Client: The target is the eukaryotic small ribosomal subunit protein uS10.

Target sequence: MAAAPKDIEKPHVGDSASVHRIRITLTSRNVRSLENVCRDLINGAKNQNLRVKGPVRMPTKTLRITTRKTPCGEGSKTWDRFQMRIHKRIIDLHSPSEIVKKITSINIEPGVEVEVTIAN

Starting minibinder: GDDDEDDDAELAELLTLMIQTNIRRAELLQKIEEGGDGDGRERRRRAINRSADRRLRIYDERFDEVERRRAQ

Predicted complex (target, then binder):
């Protein structure tokens, strides 16, 4: 009688969340709001005992926009020039995506754009 | 491999959408505060919150579905 192979052990141990490299990219015209949101996210990540890197300050982009002073467009043509600075920060996390969902559900100030990417 | 990468991209997109929905809600509520008048404010607040909650529920349900698929 041949002994049955004991290769029926299942390393599948149930619900262990896989850790991902998650990059949160934040941009805003308002540097104060941007810094506040970064601080809140990093604090939330630290409360969850996550390894966090950042915020990394990326070069500020300056946009120059020329527009009409009047919405109508009839009459004397006048132009306004606006200069906007777009600030950008990156925060890297090593976290299950479920925990990121929880962290990012807290208060994020208006005026900040957020994009999440998962690396690997 | 490829299946994992596609699921990760979808999870990231869903997280982005949830965050953007919450930011938009906060913007609209802030405009109601700045508008200052009382008539209809509470109705508008409820409509803003209801719309955001509907979107968030859709994204959250899809998020959970993708997570369940990955766990298998």
């Amino acid at each position: 009688m041949a002994a049955a192979p004991k290769d029926i052990e299942k390393p599948h141990v149930g619900d262990s969340a896989s850790v991902h490299r998650i990059r949160i990219t934040l941009t805003s015209r308002n540097v104060r709001s941007l810094e506040n949101v970064c601080r809140d996210l990093i604090n939330g990540a630290k409360n969850q005992n996550l390894r966090v890197k950042g915020p990394v300050r990326m070069p500020t982009k300056t946009l120059r926009i020329t527009t009409r002073k009047t919405p109508c467009g009839e009459g004397s043509k006048t132009w306004d020039r606006f200069q906007m600075r777009i600030h950008k920060r990156i925060i890297d996390l090593h976290s299950p995506s479920e925990i990121v969902k929880k962290i990012t559900s807290i208060n994020i100030e208006p005026g900040v754009e957020v994009e999440v990417t998962i690396a690997n | 491999g490829d299946d994992d990468e596609d699921d990760d991209a979808e999870l990231a997109e869903l997280l982005t959408l949830m965050i953007q929905t919450n930011i938009r809600r906060a913007e609209l509520l802030q405009k109601i505060e700045e508008g200052g008048d009382g008539d209809g404010r509470e109705r508008r607040r409820r409509a803003i919150n209801r719309s955001a909650d509907r979107r968030l529920r859709i994204y959250d349900e899809r998020f959970d579905e993708v997570e369940r698929r990955r766990a298998q």

Consultant: All structures and outcomes here are computed predictions, not measurements.

Client: Does L15T with R70N make the binder stick better?

Consultant: No, predicted binding is far worse. Binder Leu15, on helix 1, rests against target Val100, Lys101 and Val116, while binder Arg70, on helix 2, hydrogen-bonds to target His20. The variant has no reliable bound position. Lost hydrophobic packing is a plausible cause, but either substitution could be responsible.

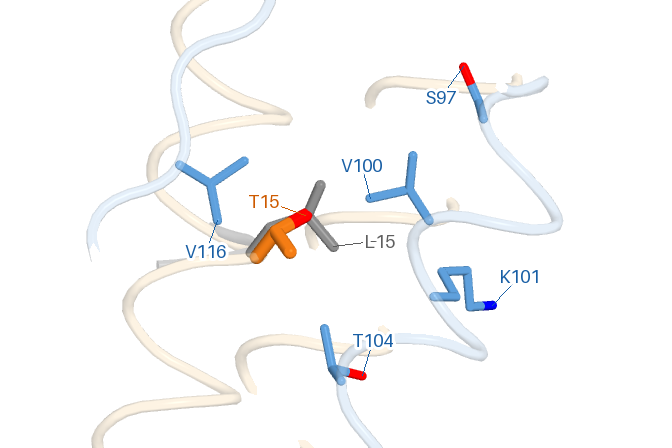
L15T, with the old side chain gray, the new one orange, and target residues including Val100, Lys101 and Val116 blue. The close-ups each come from a single predicted structure, whose polar contacts are dashed; the description keeps to bonds found in a majority of the models.

Client: Sort F63N with E67Q: stronger binder, weaker binder, or no change?

Consultant: A much weaker binder is predicted. On helix 2, Phe63 covers target Ser97, Glu98 and Lys101, and binder Glu67 hydrogen-bonds to that serine. The variant cannot be placed confidently. Losing the aromatic ring may outweigh any relief of repulsion between Glu67 and target Glu98.

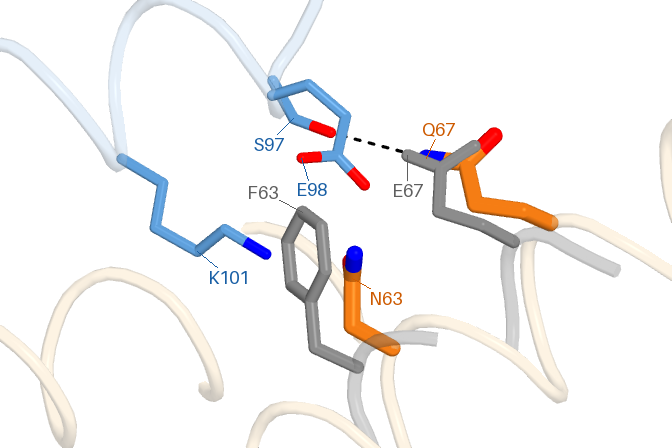
F63N and E67Q beside target Ser97, Glu98 and Lys101.

Client: Evaluate the effect of L11F with Q30M on affinity.

Consultant: Predicted affinity falls sharply, leaving no dependable binding mode. Binder Leu11 only grazes target Ser97 and Ile118, as binder Gln30 does target Pro110. Such marginal contacts do not explain the loss.

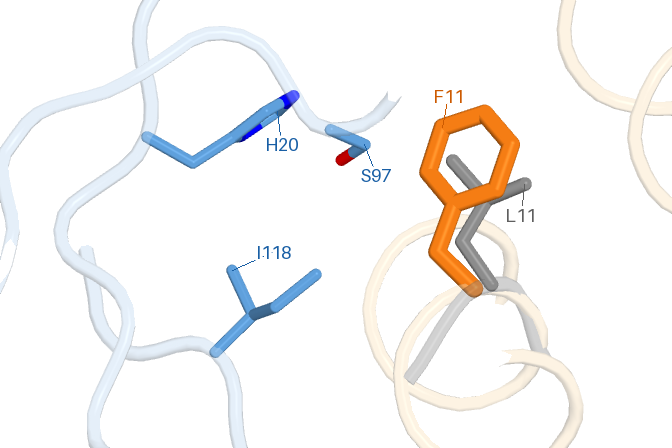
L11F near target His20, Ser97 and Ile118.

Client: Is I23V enhancing, neutral, or detrimental?

Consultant: Detrimental, by prediction. Binder Ile23 leans on Ile108 in a target loop. Valine is one carbon smaller and may fill that space less well, though the variant's placement is too uncertain to tell.

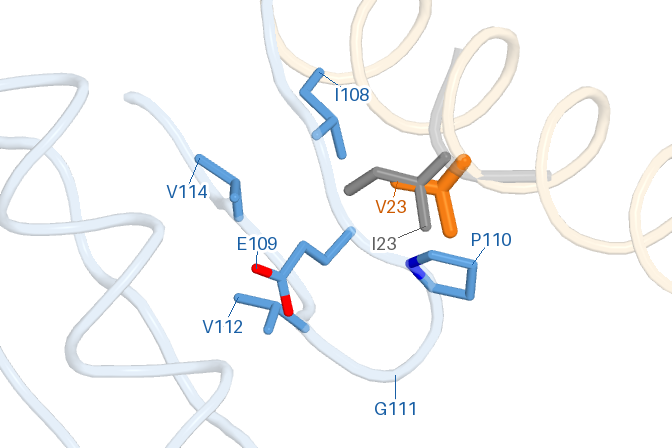
I23V with target Ile108 through Val112, and Val114.

Client: If A12R and F63R were the only differences, would binding remain the same?

Consultant: No, it is expected to decrease greatly. Binder Ala12 sits against Thr117 and Ile118 on a target strand, and binder Phe63 against target Lys101. No convincing complex emerges. Arginine might crowd the first site or repel the lysine at the second.

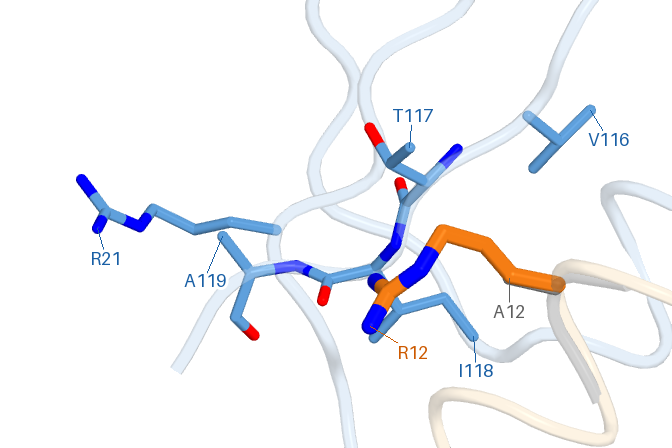
A12R, laid onto the earlier design's pose, near target Val116, Thr117 and Ile118.

Client: Would D8M with A12F hurt binding?

Consultant: Yes, it is predicted to hurt badly. Binder Asp8 and Ala12 both touch target Ile118, and their replacements have no trustworthy placement. Phenylalanine may be too bulky there, but its effect is not isolated.

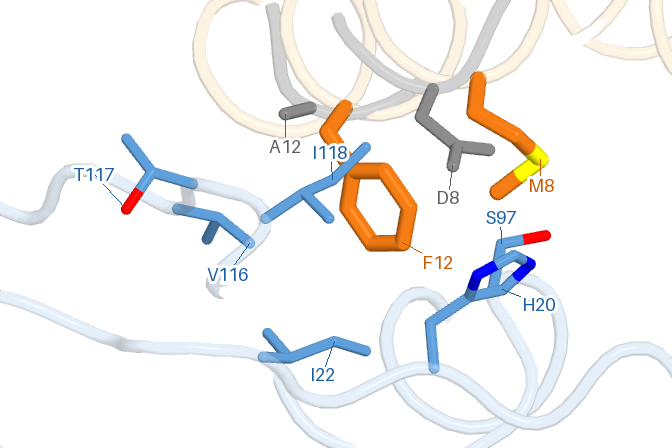
D8M and A12F near target His20, Thr117 and Ile118.

Client: Does A12V with E27W improve binding?

Consultant: No, modelled binding is much worse, with no settled arrangement. The substitutions enlarge binder Ala12, against target Thr117 and Ile118, and binder Glu27, against target Pro110. Either could keep helix 1 from seating.

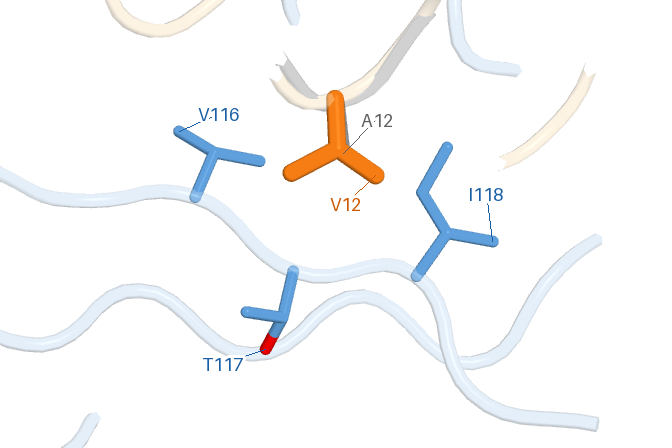
A12V, superimposed on the earlier design's pose, beside target Val116, Thr117 and Ile118.

Client: Which bin takes E27D: stronger, weaker, or no change?

Consultant: Weaker, in the prediction. Aspartate keeps the charge of binder Glu27 but is shorter, so it may fail to reach target Pro110. The variant's binding geometry is unresolved, and the starting design remains the current lead.

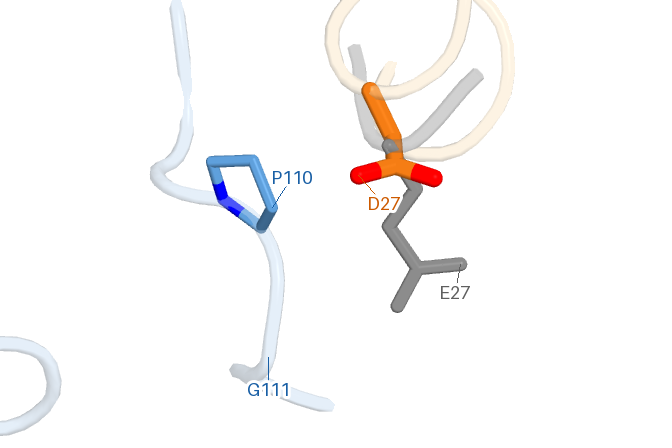
E27D beside target Pro110 and Gly111.

Client: Evaluate I19A with I23T.

Consultant: Predicted affinity increases greatly, making this the current lead. Binder Ile19 touches target Thr104 and Val114, whereas alanine keeps only Val114. Binder Thr23 trades packing against target Ile108 for a hydrogen bond to the target's Val112 backbone.

Binder Asn22 now meets Ile108, and binder Glu27 hydrogen-bonds to the backbone of target Gly111, despite nearing the target's like-charged Glu113. Smaller side chains may let the helix settle against the loop, but the credit belongs to the pair.

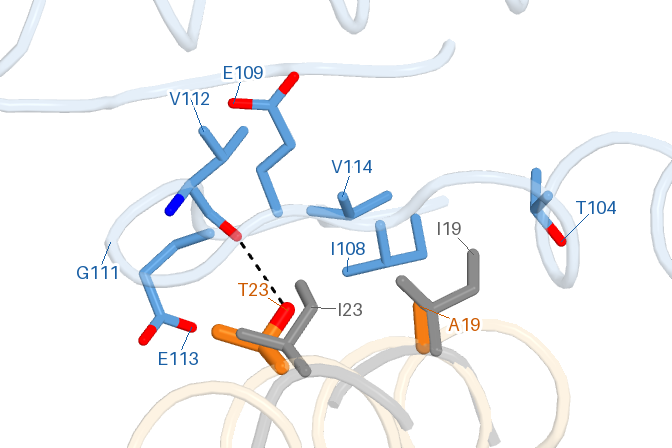
I19A and I23T with target Thr104, Ile108, Val112 and Val114.

Client: Classify A12S with L15F: enhancing, neutral, or detrimental?

Consultant: Strongly detrimental, as modelled. Binder Ser12 swaps alanine's packing for a hydrogen bond to the backbone of target Ile118. Binder Phe15 keeps leucine's partners and adds target Ser97 and Ile118. Binder Leu11 also meets Ile118, while binder Asp64 loses its salt bridge to target Lys101. The added contacts may come at the price of crowding.

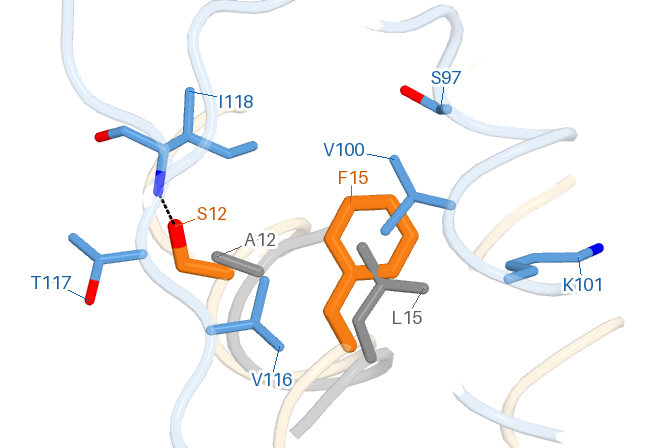
A12S and L15F among target Ser97, Lys101, Val116 and Ile118.

Client: With D8R as the only difference from the current lead, would binding stay the same?

Consultant: No, it is predicted to increase, so D8R is carried forward. Binder Arg8 keeps aspartate's contact with target Ile118 and extends to target Asn120. Longer reach or the changed charge may help. The gain comes despite losing the salt bridge from binder Asp64 to target Lys101.

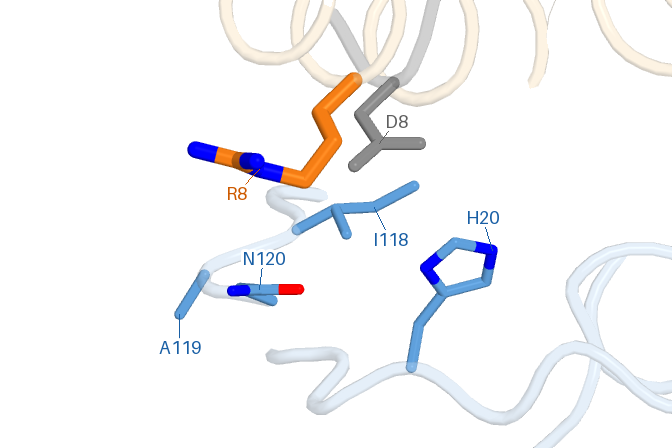
D8R near target His20, Ile118 and Asn120.

Client: Would L11H with T23V hurt?

Consultant: Yes, it is predicted to hurt. Binder position 11 stays peripheral. Binder Val23 lies against target Ile108 and Val112 but lacks threonine's hydroxyl for the backbone hydrogen bond, a likely cost. Binder Glu67 also loses its bond to target Ser97.

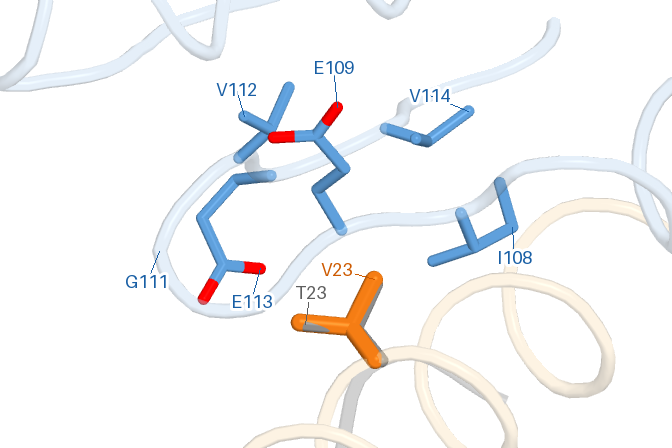
T23V beside target Ile108, Val112 and Val114.

Client: Does R8H with R70M make it stick better?

Consultant: No, predicted binding stays roughly where it is, and the pair is not kept. Binder His8 holds target Ile118 but loses Asn120. Binder Arg70 only brushes target His20 in the current lead, as does methionine, and binder Glu67 moves near target Glu98. Neither arginine appears essential.

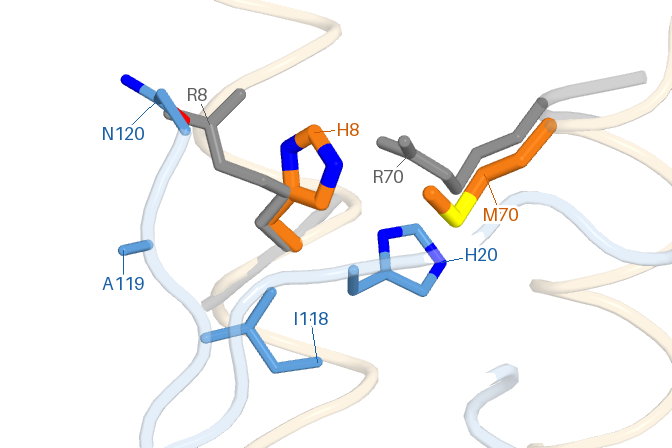
R8H and R70M near target His20, Ile118 and Asn120.

Client: Sort N22L with R70M: stronger, weaker, or unchanged?

Consultant: Stronger, by prediction, and both join the current lead. Binder Leu22 keeps asparagine's contact with target Ile108 and adds target Ser105. Binder Met70 remains marginal, and binder Glu67 again approaches target Glu98. A hydrophobic partner for Ile108 is the likelier explanation, although N22L is not tested alone.

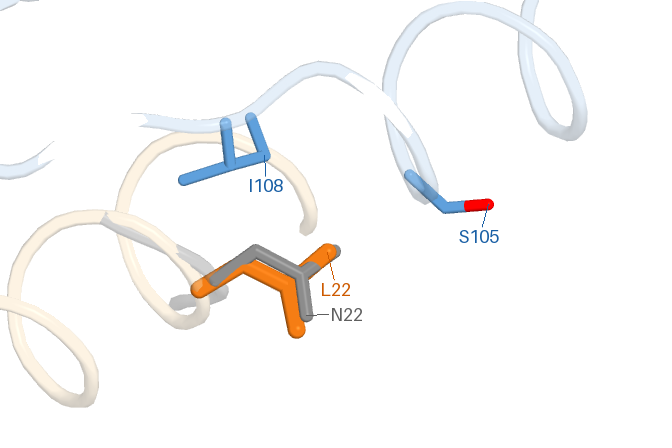
N22L beside target Ser105 and Ile108.

Client: How does T23V with E27M affect affinity?

Consultant: Computed affinity decreases steeply. Binder Thr23 and Glu27 hydrogen-bond to the target backbone at Val112 and Gly111, respectively. Both bonds vanish, leaving valine against target Ile108 and methionine skimming target Pro110. This loop's backbone appears to need polar partners.

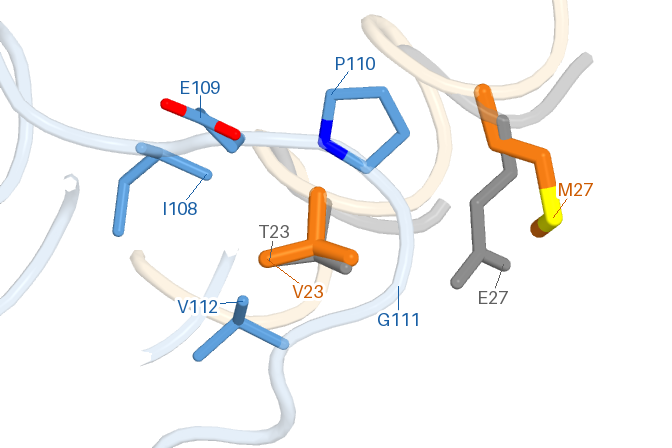
T23V and E27M along target Ile108 through Val112.

Client: Is L14A with D53N enhancing, neutral, or detrimental?

Consultant: Neutral, as predicted. Neither binder position makes lasting contact with the target before or after substitution, which fits the result. The current lead stands.

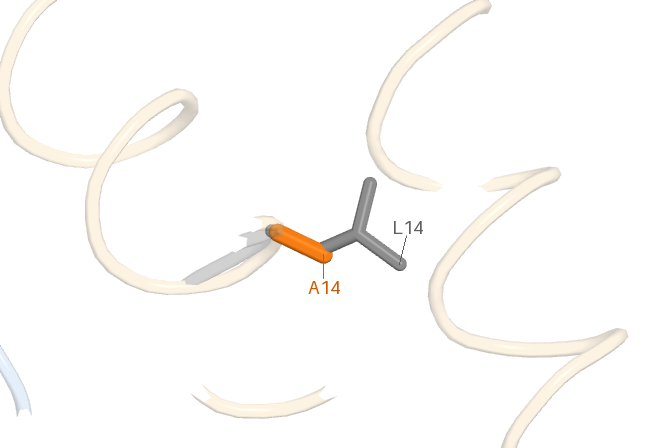
L14A, with no target residue close enough to be drawn.

Client: Would binding remain the same with only F63M and E67P changed?

Consultant: No, it is expected to decrease. Binder Met63 retains target Lys101 but gives up the ring's contacts with target Ser97 and Glu98. Binder Pro67 loses glutamate's hydrogen bond to Ser97 and may also distort helix 2.

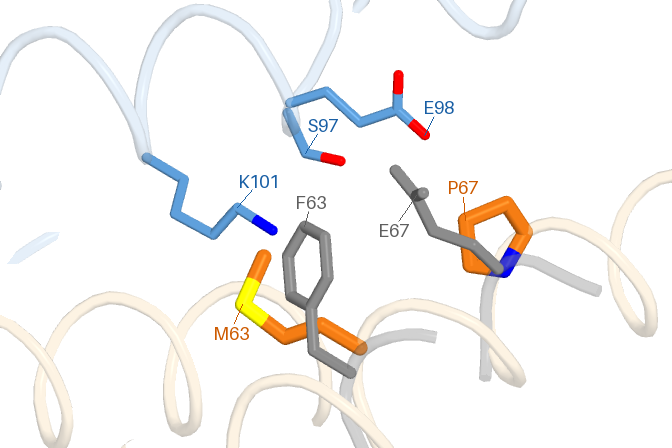
F63M and E67P near target Ser97, Glu98 and Lys101.

Client: Would R8K with A12F hurt how it sticks?

Consultant: Yes, the predicted loss is large. Binder Arg8 touches target His20, Ile118 and Asn120 in the current lead, while lysine keeps only Ile118. Binder Phe12 adds target His20, Ile22 and Val116 to alanine's contacts, and binder Leu15 gains target Val100. The ring may disturb a close fit despite touching more, though lysine could share the blame.

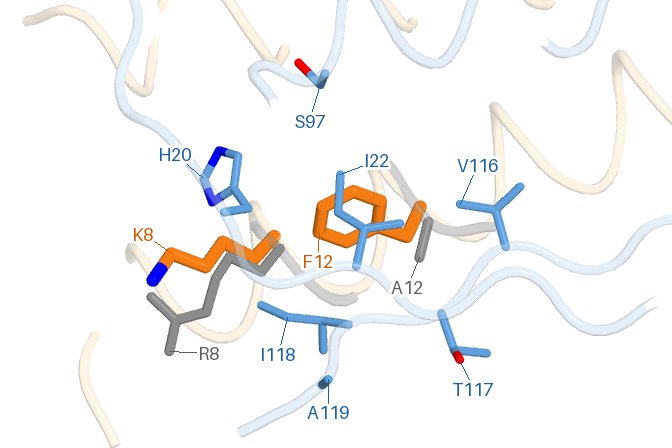
R8K and A12F among target His20, Ile22, Val116 and Ile118.

Client: Which design is best overall, and what does this target want?

Consultant: The best carries D8R, I19A, N22L, I23T and R70M. It is predicted to bind far better than the start, with a confidently modelled interface.

Final sequence: GDDDEDDRAELAELLTLMAQTLTRRAELLQKIEEGGDGDGRERRRRAINRSADRRLRIYDERFDEVERRMAQ

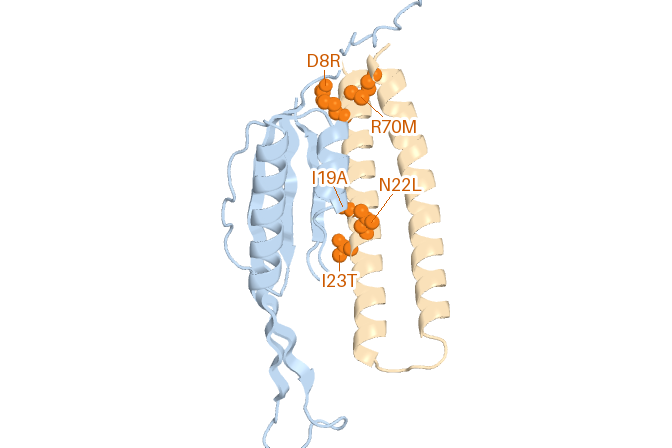
The final complex, with the target pale blue, the binder pale orange, and side chains that differ from the start as orange spheres.

The predictions favor a helix lying close along the target's Val114 to Ile118 strand and the preceding loop. Facing the strand, they favor small residues at binder positions 12 and 19, leucine at 15, and arginine over aspartate at 8. Binder Thr16, never varied, hydrogen-bonds to the backbone of target Val116.

At the loop, they favor hydrophobic binder Leu22 against target Ile108, with polar binder Thr23 and Glu27 bonding to the target backbone. On helix 2, they favor keeping aromatic Phe63 against the target helix and Glu67 bonded to target Ser97. Binder Asp60, also never varied, forms a salt bridge with target Lys101. Binder positions 14, 53 and 70 look more tolerant.

The predictions argue against removing the loop hydrogen bonds or replacing binder Ala12, Leu15 or Phe63, although that evidence comes from paired substitutions. They also discourage adding bulk simply to gain contacts, since a close fit appears to matter more.